# Minibinder variants against a bacterial DUF3102 domain-containing protein

The target is a bacterial DUF3102 domain-containing protein, or possibly one domain of it.

Target sequence: MTTDEKVELGQKIAGQLEKVNLSEWSRWCSYATKHGLEKAIKFAQVMEGSVSLRKGPKESYKKIFQMLEWSGEELKRLQPDELAEVLGYARQAIVAKEPRGGD

Starting binder sequence: SNREIVEAIVSLLEKNPGRKEEVLKTLLERAGATEKQKEEVEIMFESSNDDREVAELLQKSASKSPVMLERLKKALKELSQ

Predicted structure:
């Protein structure tokens, strides 16, 4: 996968994460990088369905899980290092969209 | 109080820095946590750098059941000795 293709996929992912909390996105990305995408999908699913989390964090995991429903198959085709790069590009695109420079 | 429970969990984890996961598993088992609750706490432990964040999730999970909360308090007392 070329660098341009990775950047484009990262931008696509960021577009699917409207108003996601950057802290929760960063946590999910770190988890995905450490434990792999399969476990990270379960992370998003479990946390989105949590009865113990506050509403704000749950909404972020709902958005992440919805993104995975749309783009999960593309992400599954990536090698681990490619996944980390694409998620990094997505984070940069999310930060660039924030009105105040983000958290 | 909820704050006291969180502080007790944090204290126990900080006293056992090489065994935090083992301590959490013991607390969950003794409290009678469901499999879903165990998954949530374990995922939070794997994803967090902050023992307080993990402790808060465990306390909130236990607070949904008076029985689980009582059992958690007992386990904290026993493991802190």
């Amino acid at each position: 996968m070329t660098t341009d293709e990775k950047v484009e996929l990262g931008q696509k992912i960021a577009g699917q994460l409207e108003k996601v909390n950057l802290s929760e996105w960063s946590r999910w990305c770190s988890y995905a990088t450490k434990h792999g995408l399969e476990k990270a999908i379960k992370f998003a699913q479990v946390m989105e369905g949590s009865v113990s989390l506050r509403k704000g964090p749950k909404e972020s995991y709902k958005k992440i899980f919805q993104m995975l429903e749309w783009s999960g198959e593309e992400l599954k085709r990536l090698q681990p290092d490619e996944l980390a790069e694409v998620l990094g590009y997505a984070r940069q695109a999310i930060v660039a969209k924030e009105p105040r420079g983000g958290d | 109080s909820n704050r006291e429970i969180v502080e007790a969990i944090v204290s126990l984890l900080e006293k056992n820095p090489g065994r935090k996961e083992e301590v959490l598993k013991t607390l969950l088992e003794r409290a009678g946590a469901t499999e879903k609750q165990k998954e949530e706490v374990e995922i939070m432990f794997e994803s967090s750098n902050d023992d307080r964040e993990v402790a808060e999730l465990l306390q909130k999970s236990a607070s949904k059941s008076p029985v689980m909360l009582e059992r958690l308090k007992k386990a904290l007392k026993e493991l802190s000795q």

All structures and outcomes described here are computed predictions, not experimental measurements.

1. The first round makes E53W in helix 4 of the binder, where E53 forms a salt bridge with target R27. The mutation is predicted to impair binding, and the variant cannot be placed reliably on the target. A likely reason is that a bulky, neutral tryptophan cannot replace the charge pairing with arginine.

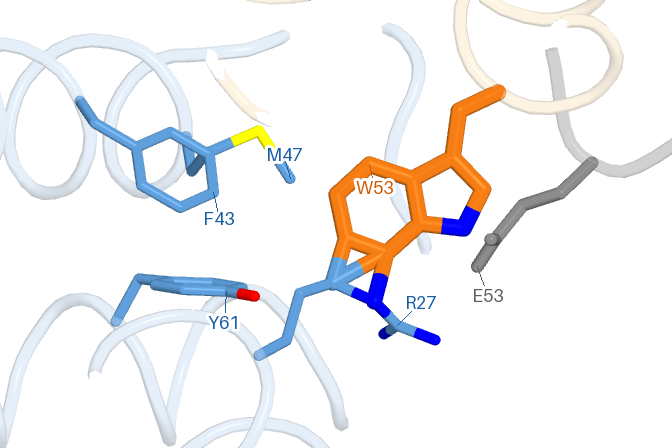
Binder mutation E53W, with the old side chain in gray, the new one in orange, and target R27, F43, M47 and Y61 in blue. Throughout, dashed lines are the polar contacts of just the one model drawn; some don't hold up in repeat predictions, and the text doesn't count them.

2. E39R/S48Q changes binder E39, which forms a salt bridge from helix 3 to target K42, and binder S48, a loop residue that grazes target R27. The pair comes out behind the starting design in the prediction. Its binding mode is uncertain. Arginine may repel the target lysine, though this round cannot separate the two mutations.

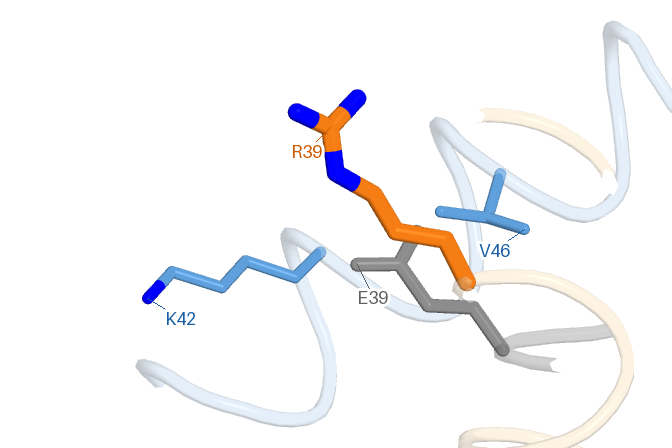
Binder mutation E39R beside target K42 and V46.

3. In E40T/K64I, the original E40 rests against target S50 and hydrogen-bonds to it, while K64 lies against target V51 and bonds to its backbone. The predicted effect is negative, and no dependable complex emerges. Threonine may be too short and isoleucine has no side-chain donor, so either could cost a bond to this target loop.

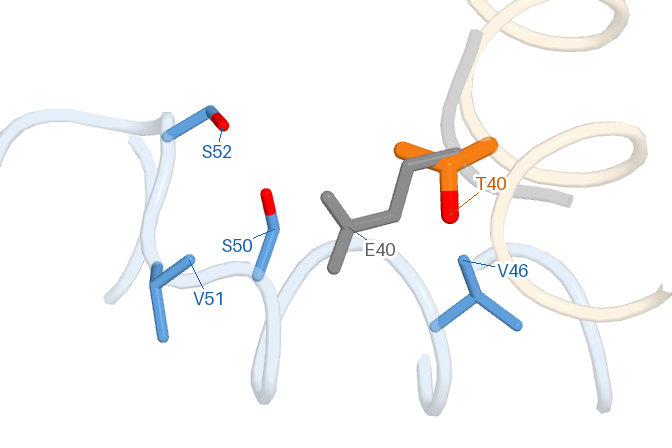
Binder mutation E40T with target V46, S50, V51 and S52.

4. E46G/K64Q replaces binder E46, which hydrogen-bonds to target Y31, along with the lysine that bonds to the backbone of target V51. The calculation disfavors the variant and leaves its placement unresolved. Glycine removes the side chain that reaches Y31 and tends to destabilize helices, which could account for the result, but it is not tested alone.

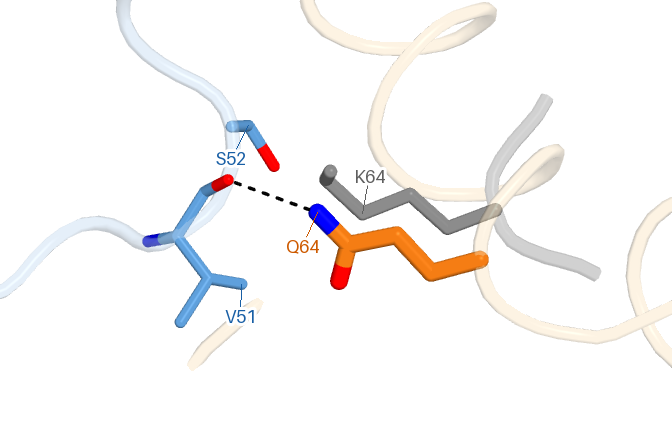
Binder mutation K64Q next to target V51 and S52.

5. E39A acts on the binder glutamate that pairs with target K42. Predicted binding is essentially unchanged, and the starting design remains the current lead. The alanine only brushes target V46, and binder K60 now sits near the similarly charged target R54. The salt bridge to K42 appears dispensable in this background.

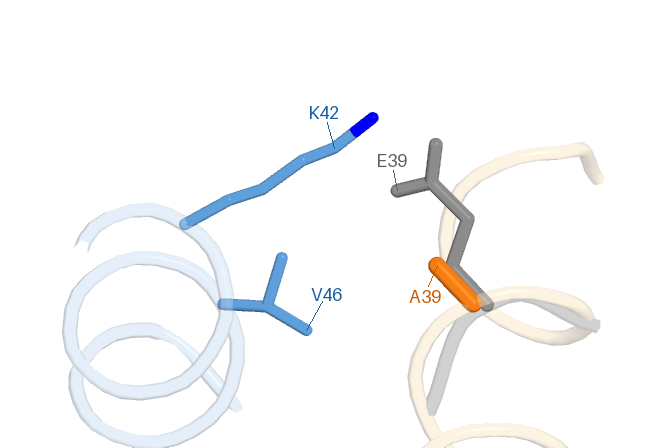
Binder mutation E39A with target K42 and V46.

6. E53D shortens the binder's partner for target R27 by one methylene group while keeping its charge. The variant comes out behind in the prediction, with no well-defined bound arrangement. Charge alone seems insufficient here, perhaps because it takes the length of glutamate to reach the arginine.

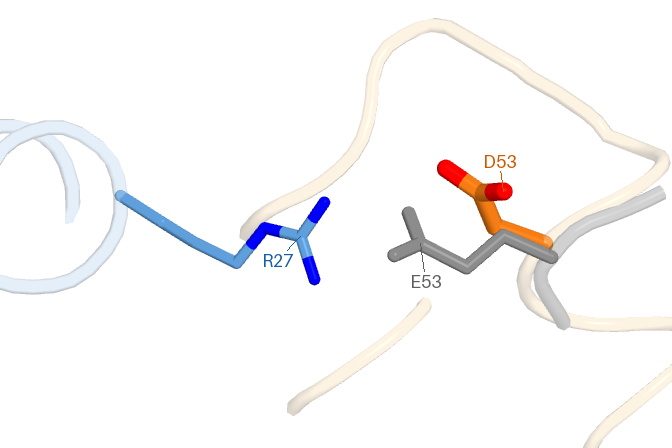
Binder mutation E53D and target R27.

7. K36E/E53M alters binder K36, which hydrogen-bonds from helix 3 to the backbone of target G49, and again the glutamate paired with target R27. Together they are predicted to impair binding, and the geometry of the complex is uncertain. The charge reversal at 36 may contribute, but the result fits the other replacements of E53, each of which probably disrupts the salt bridge.

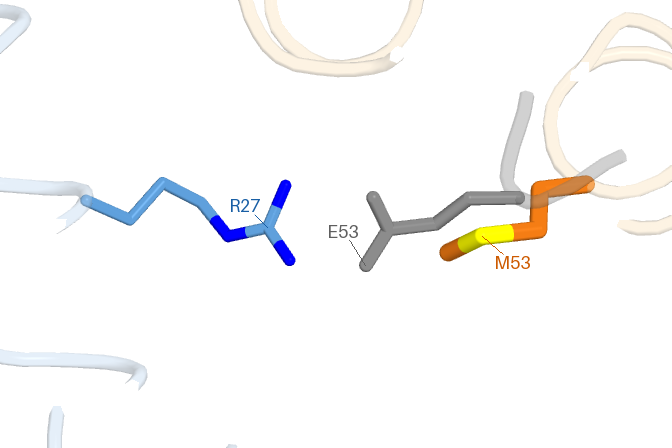
Binder mutation E53M and target R27.

8. K36Q puts a neutral amide in place of the lysine that bonds to the backbone of target G49. It is predicted to improve binding, and this variant becomes the current lead. Binder Q36 hydrogen-bonds to the backbone of target V46, and binder K60 comes close to target R54. The shorter, uncharged donor may fit this stretch of backbone more comfortably, although trading one hydrogen bond for another does not fully explain the gain.

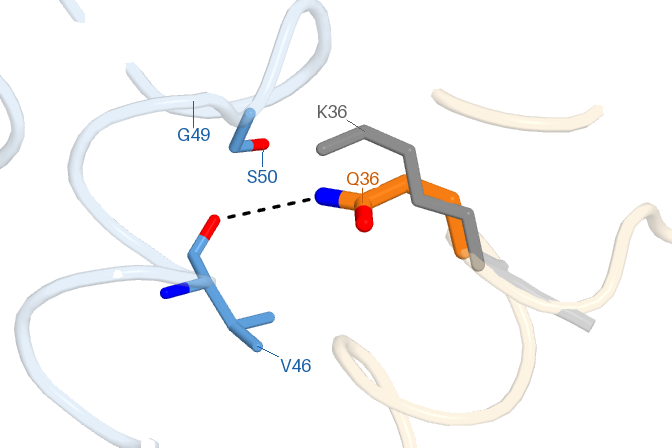
Binder mutation K36Q with target V46, G49 and S50.

9. E40D/K60R makes two charge-preserving changes. In the current lead, E40 contacts target V46, M47 and S50 and hydrogen-bonds to S50, while K60 lies near target R54. The predicted effect is strongly negative, and the binder has no reliable placement. Aspartate may fall short of the contacts that glutamate makes, though the effect of K60R is not isolated.

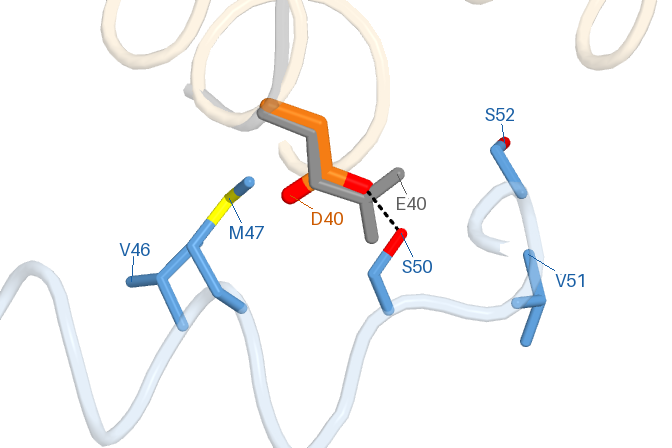
Binder mutation E40D among target V46, M47, S50, V51 and S52.

10. I43T changes the helix 3 isoleucine that nestles against target F43, V46 and M47. The calculation strongly disfavors it and finds no convincing bound orientation. Those target residues form a hydrophobic patch, and the smaller threonine probably covers less of it while bringing a hydroxyl into nonpolar surroundings.

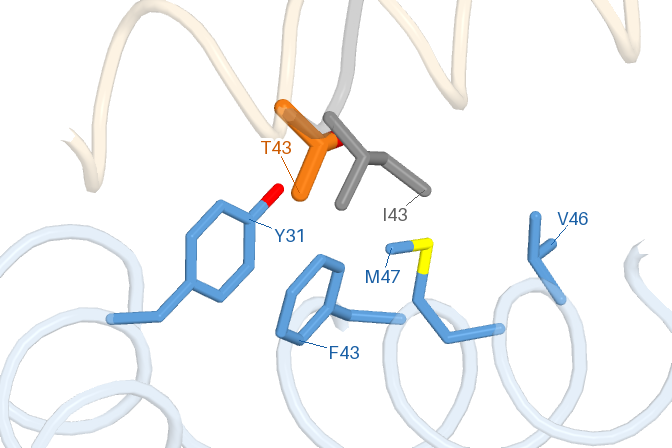
Binder mutation I43T with target Y31, F43, V46 and M47.

11. S47V replaces a binder serine that sits against target R27 and F43 and hydrogen-bonds to R27 through its own backbone. The variant comes out far behind in the prediction, and its contacts cannot be assigned with confidence. A branched valine may crowd this spot and disturb the arginine that also pairs with binder E53.

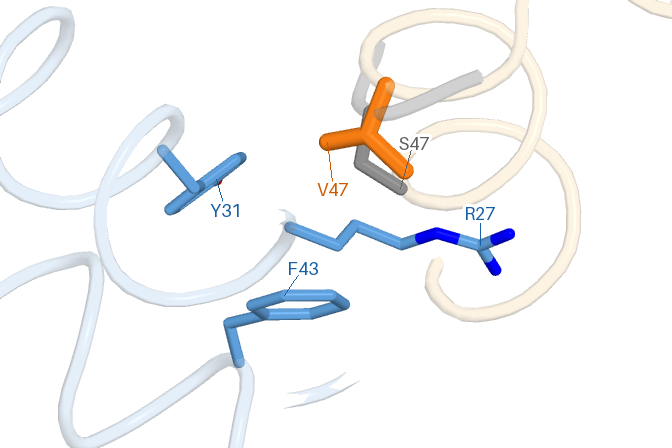
Binder mutation S47V beside target R27, Y31 and F43.

12. K60Y swaps the helix 4 lysine near target R54 for an aromatic residue. The predicted effect is positive, making K36Q/K60Y the current lead. The tyrosine lies along target S52, L53 and R54. Binder Q36 shifts its backbone partner from target V46 to G49 and touches target V51, binder E40 gains a bond to the V51 backbone, and binder S47 loses its bond to target R27. Fuller contact with the target loop plausibly explains the gain, and relief of charge repulsion is a less certain contributor.

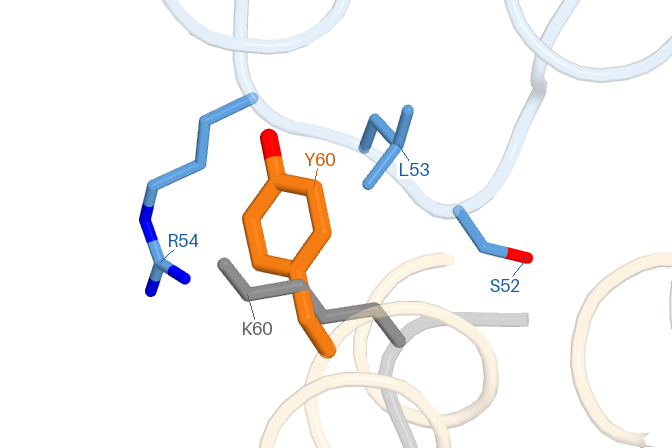
Binder mutation K60Y with target S52, L53 and R54.

13. Q36Y/L57K changes both contacting helices. Binder Q36 bonds to the backbone of target G49 and touches target V51, and binder L57 leans on target S52 and L53. The combination is predicted to impair binding severely, with no trustworthy model of the complex. Tyrosine may be too large at 36, or lysine may be a poor substitute for the nonpolar leucine.

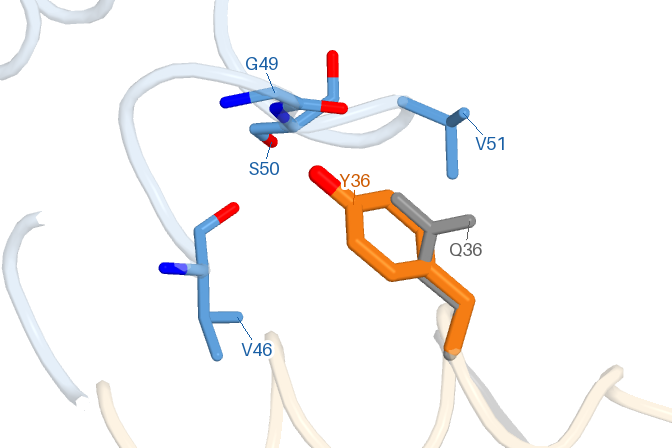
Binder mutation Q36Y, overlaid on the earlier design's pose, with target V46, G49, S50 and V51.

14. E39R, now on its own, reverses the charge of the glutamate that pairs with target K42 and contacts target V46. It is strongly disfavored by the calculation. The arginine makes only glancing contact with V46, and binder Q36 loses its hold on target G49 and V51. Since alanine is tolerated here in the starting design, the penalty more likely comes from a large positive side chain near K42 than from the missing salt bridge.

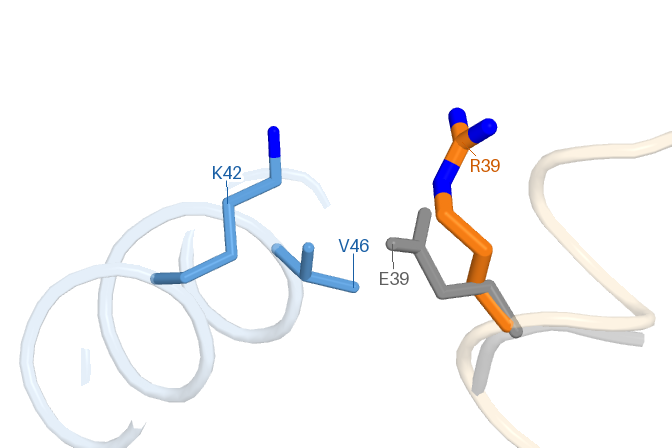
Binder mutation E39R with target K42 and V46.

15. E40L/S61Y replaces two binder residues that both touch and hydrogen-bond to target S52. In the current lead, E40 also contacts target M47 and bonds to target S50 and the backbone of V51 and S52. The pair falls far behind in the prediction, and how it would dock is unclear. Leucine cannot make the glutamate's hydrogen bonds and tyrosine may not fit in the serine's space, so either could be responsible.

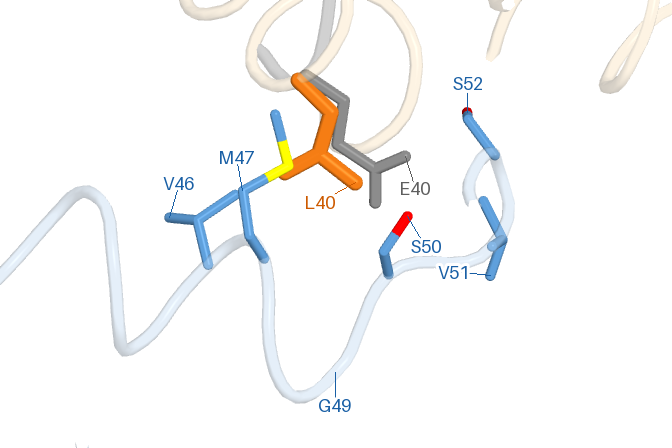
Binder mutation E40L, overlaid on the earlier design's pose, with target V46, M47, G49, S50, V51 and S52.

16. Y60R/K64Q replaces the tyrosine lying along target S52, L53 and R54 and the lysine bonded to the backbone of target V51. The variant is favored by the calculation and becomes the current lead. Binder R60 hydrogen-bonds to the backbone of target S52, despite the nearby positive charge of R54. Binder Q64 keeps the V51 backbone bond, rests against that valine and adds a bond to S52. In helix 3, Q36 leaves target G49 and V51 for the V46 backbone, E40 trades contact with target M47 for V46, and binder M44 meets M47. The added hydrogen bonds to the loop may outweigh the charge repulsion, but neither mutation can be credited alone. Because R60 and Q64 are accepted here, E40D and E46G become the likelier causes of the losses in rounds 9 and 4.

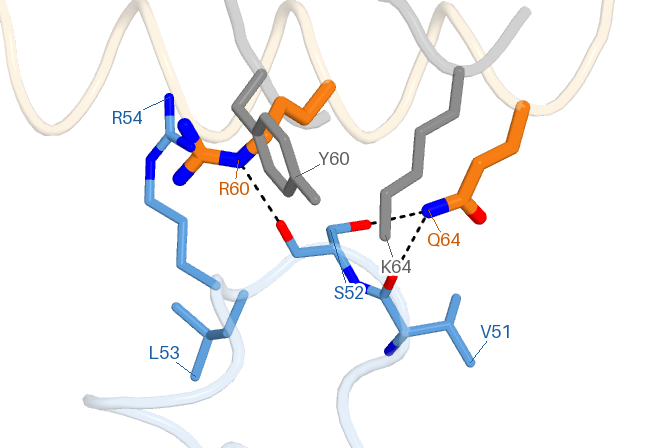
Binder mutations Y60R/K64Q with target V51, S52, L53 and R54.

The best design overall is the round 16 variant, which carries K36Q/K60R/K64Q relative to the start. It comes out far ahead of the starting design in the prediction, and its interface is modelled with confidence.

Final binder sequence: SNREIVEAIVSLLEKNPGRKEEVLKTLLERAGATEQQKEEVEIMFESSNDDREVAELLQRSASQSPVMLERLKKALKELSQ

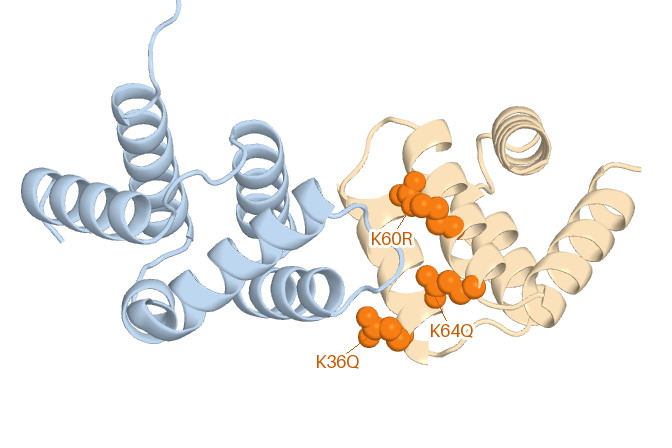
The whole final complex, with the target in pale blue, the binder in pale orange and the side chains that differ from the start as orange spheres.

Against this target, the predictions favor a hydrophobic center surrounded by polar side chains of suitable length. Binder I43, joined by M44, covers the target patch made of F43, V46 and M47. Next to it, target R27 is best served by a small serine at binder position 47 and a glutamate at 53, while binder E46 supplies a hydrogen bond to target Y31.

Along the target stretch from V46 to R54, the predictions favor hydrogen bonding, much of it to the backbone, from binder Q36, E40, R60, S61 and Q64, with L57 adding nonpolar contact. Tyrosine is also preferred to lysine at 60. Support for E40, E46, L57, R60, S61 and Q64 comes from paired mutations and is less certain.

The calculations argue most directly against a smaller polar residue at binder position 43, a branched one at 47, a shortened or uncharged one at 53, and arginine at 39, where glutamate and alanine fare about equally.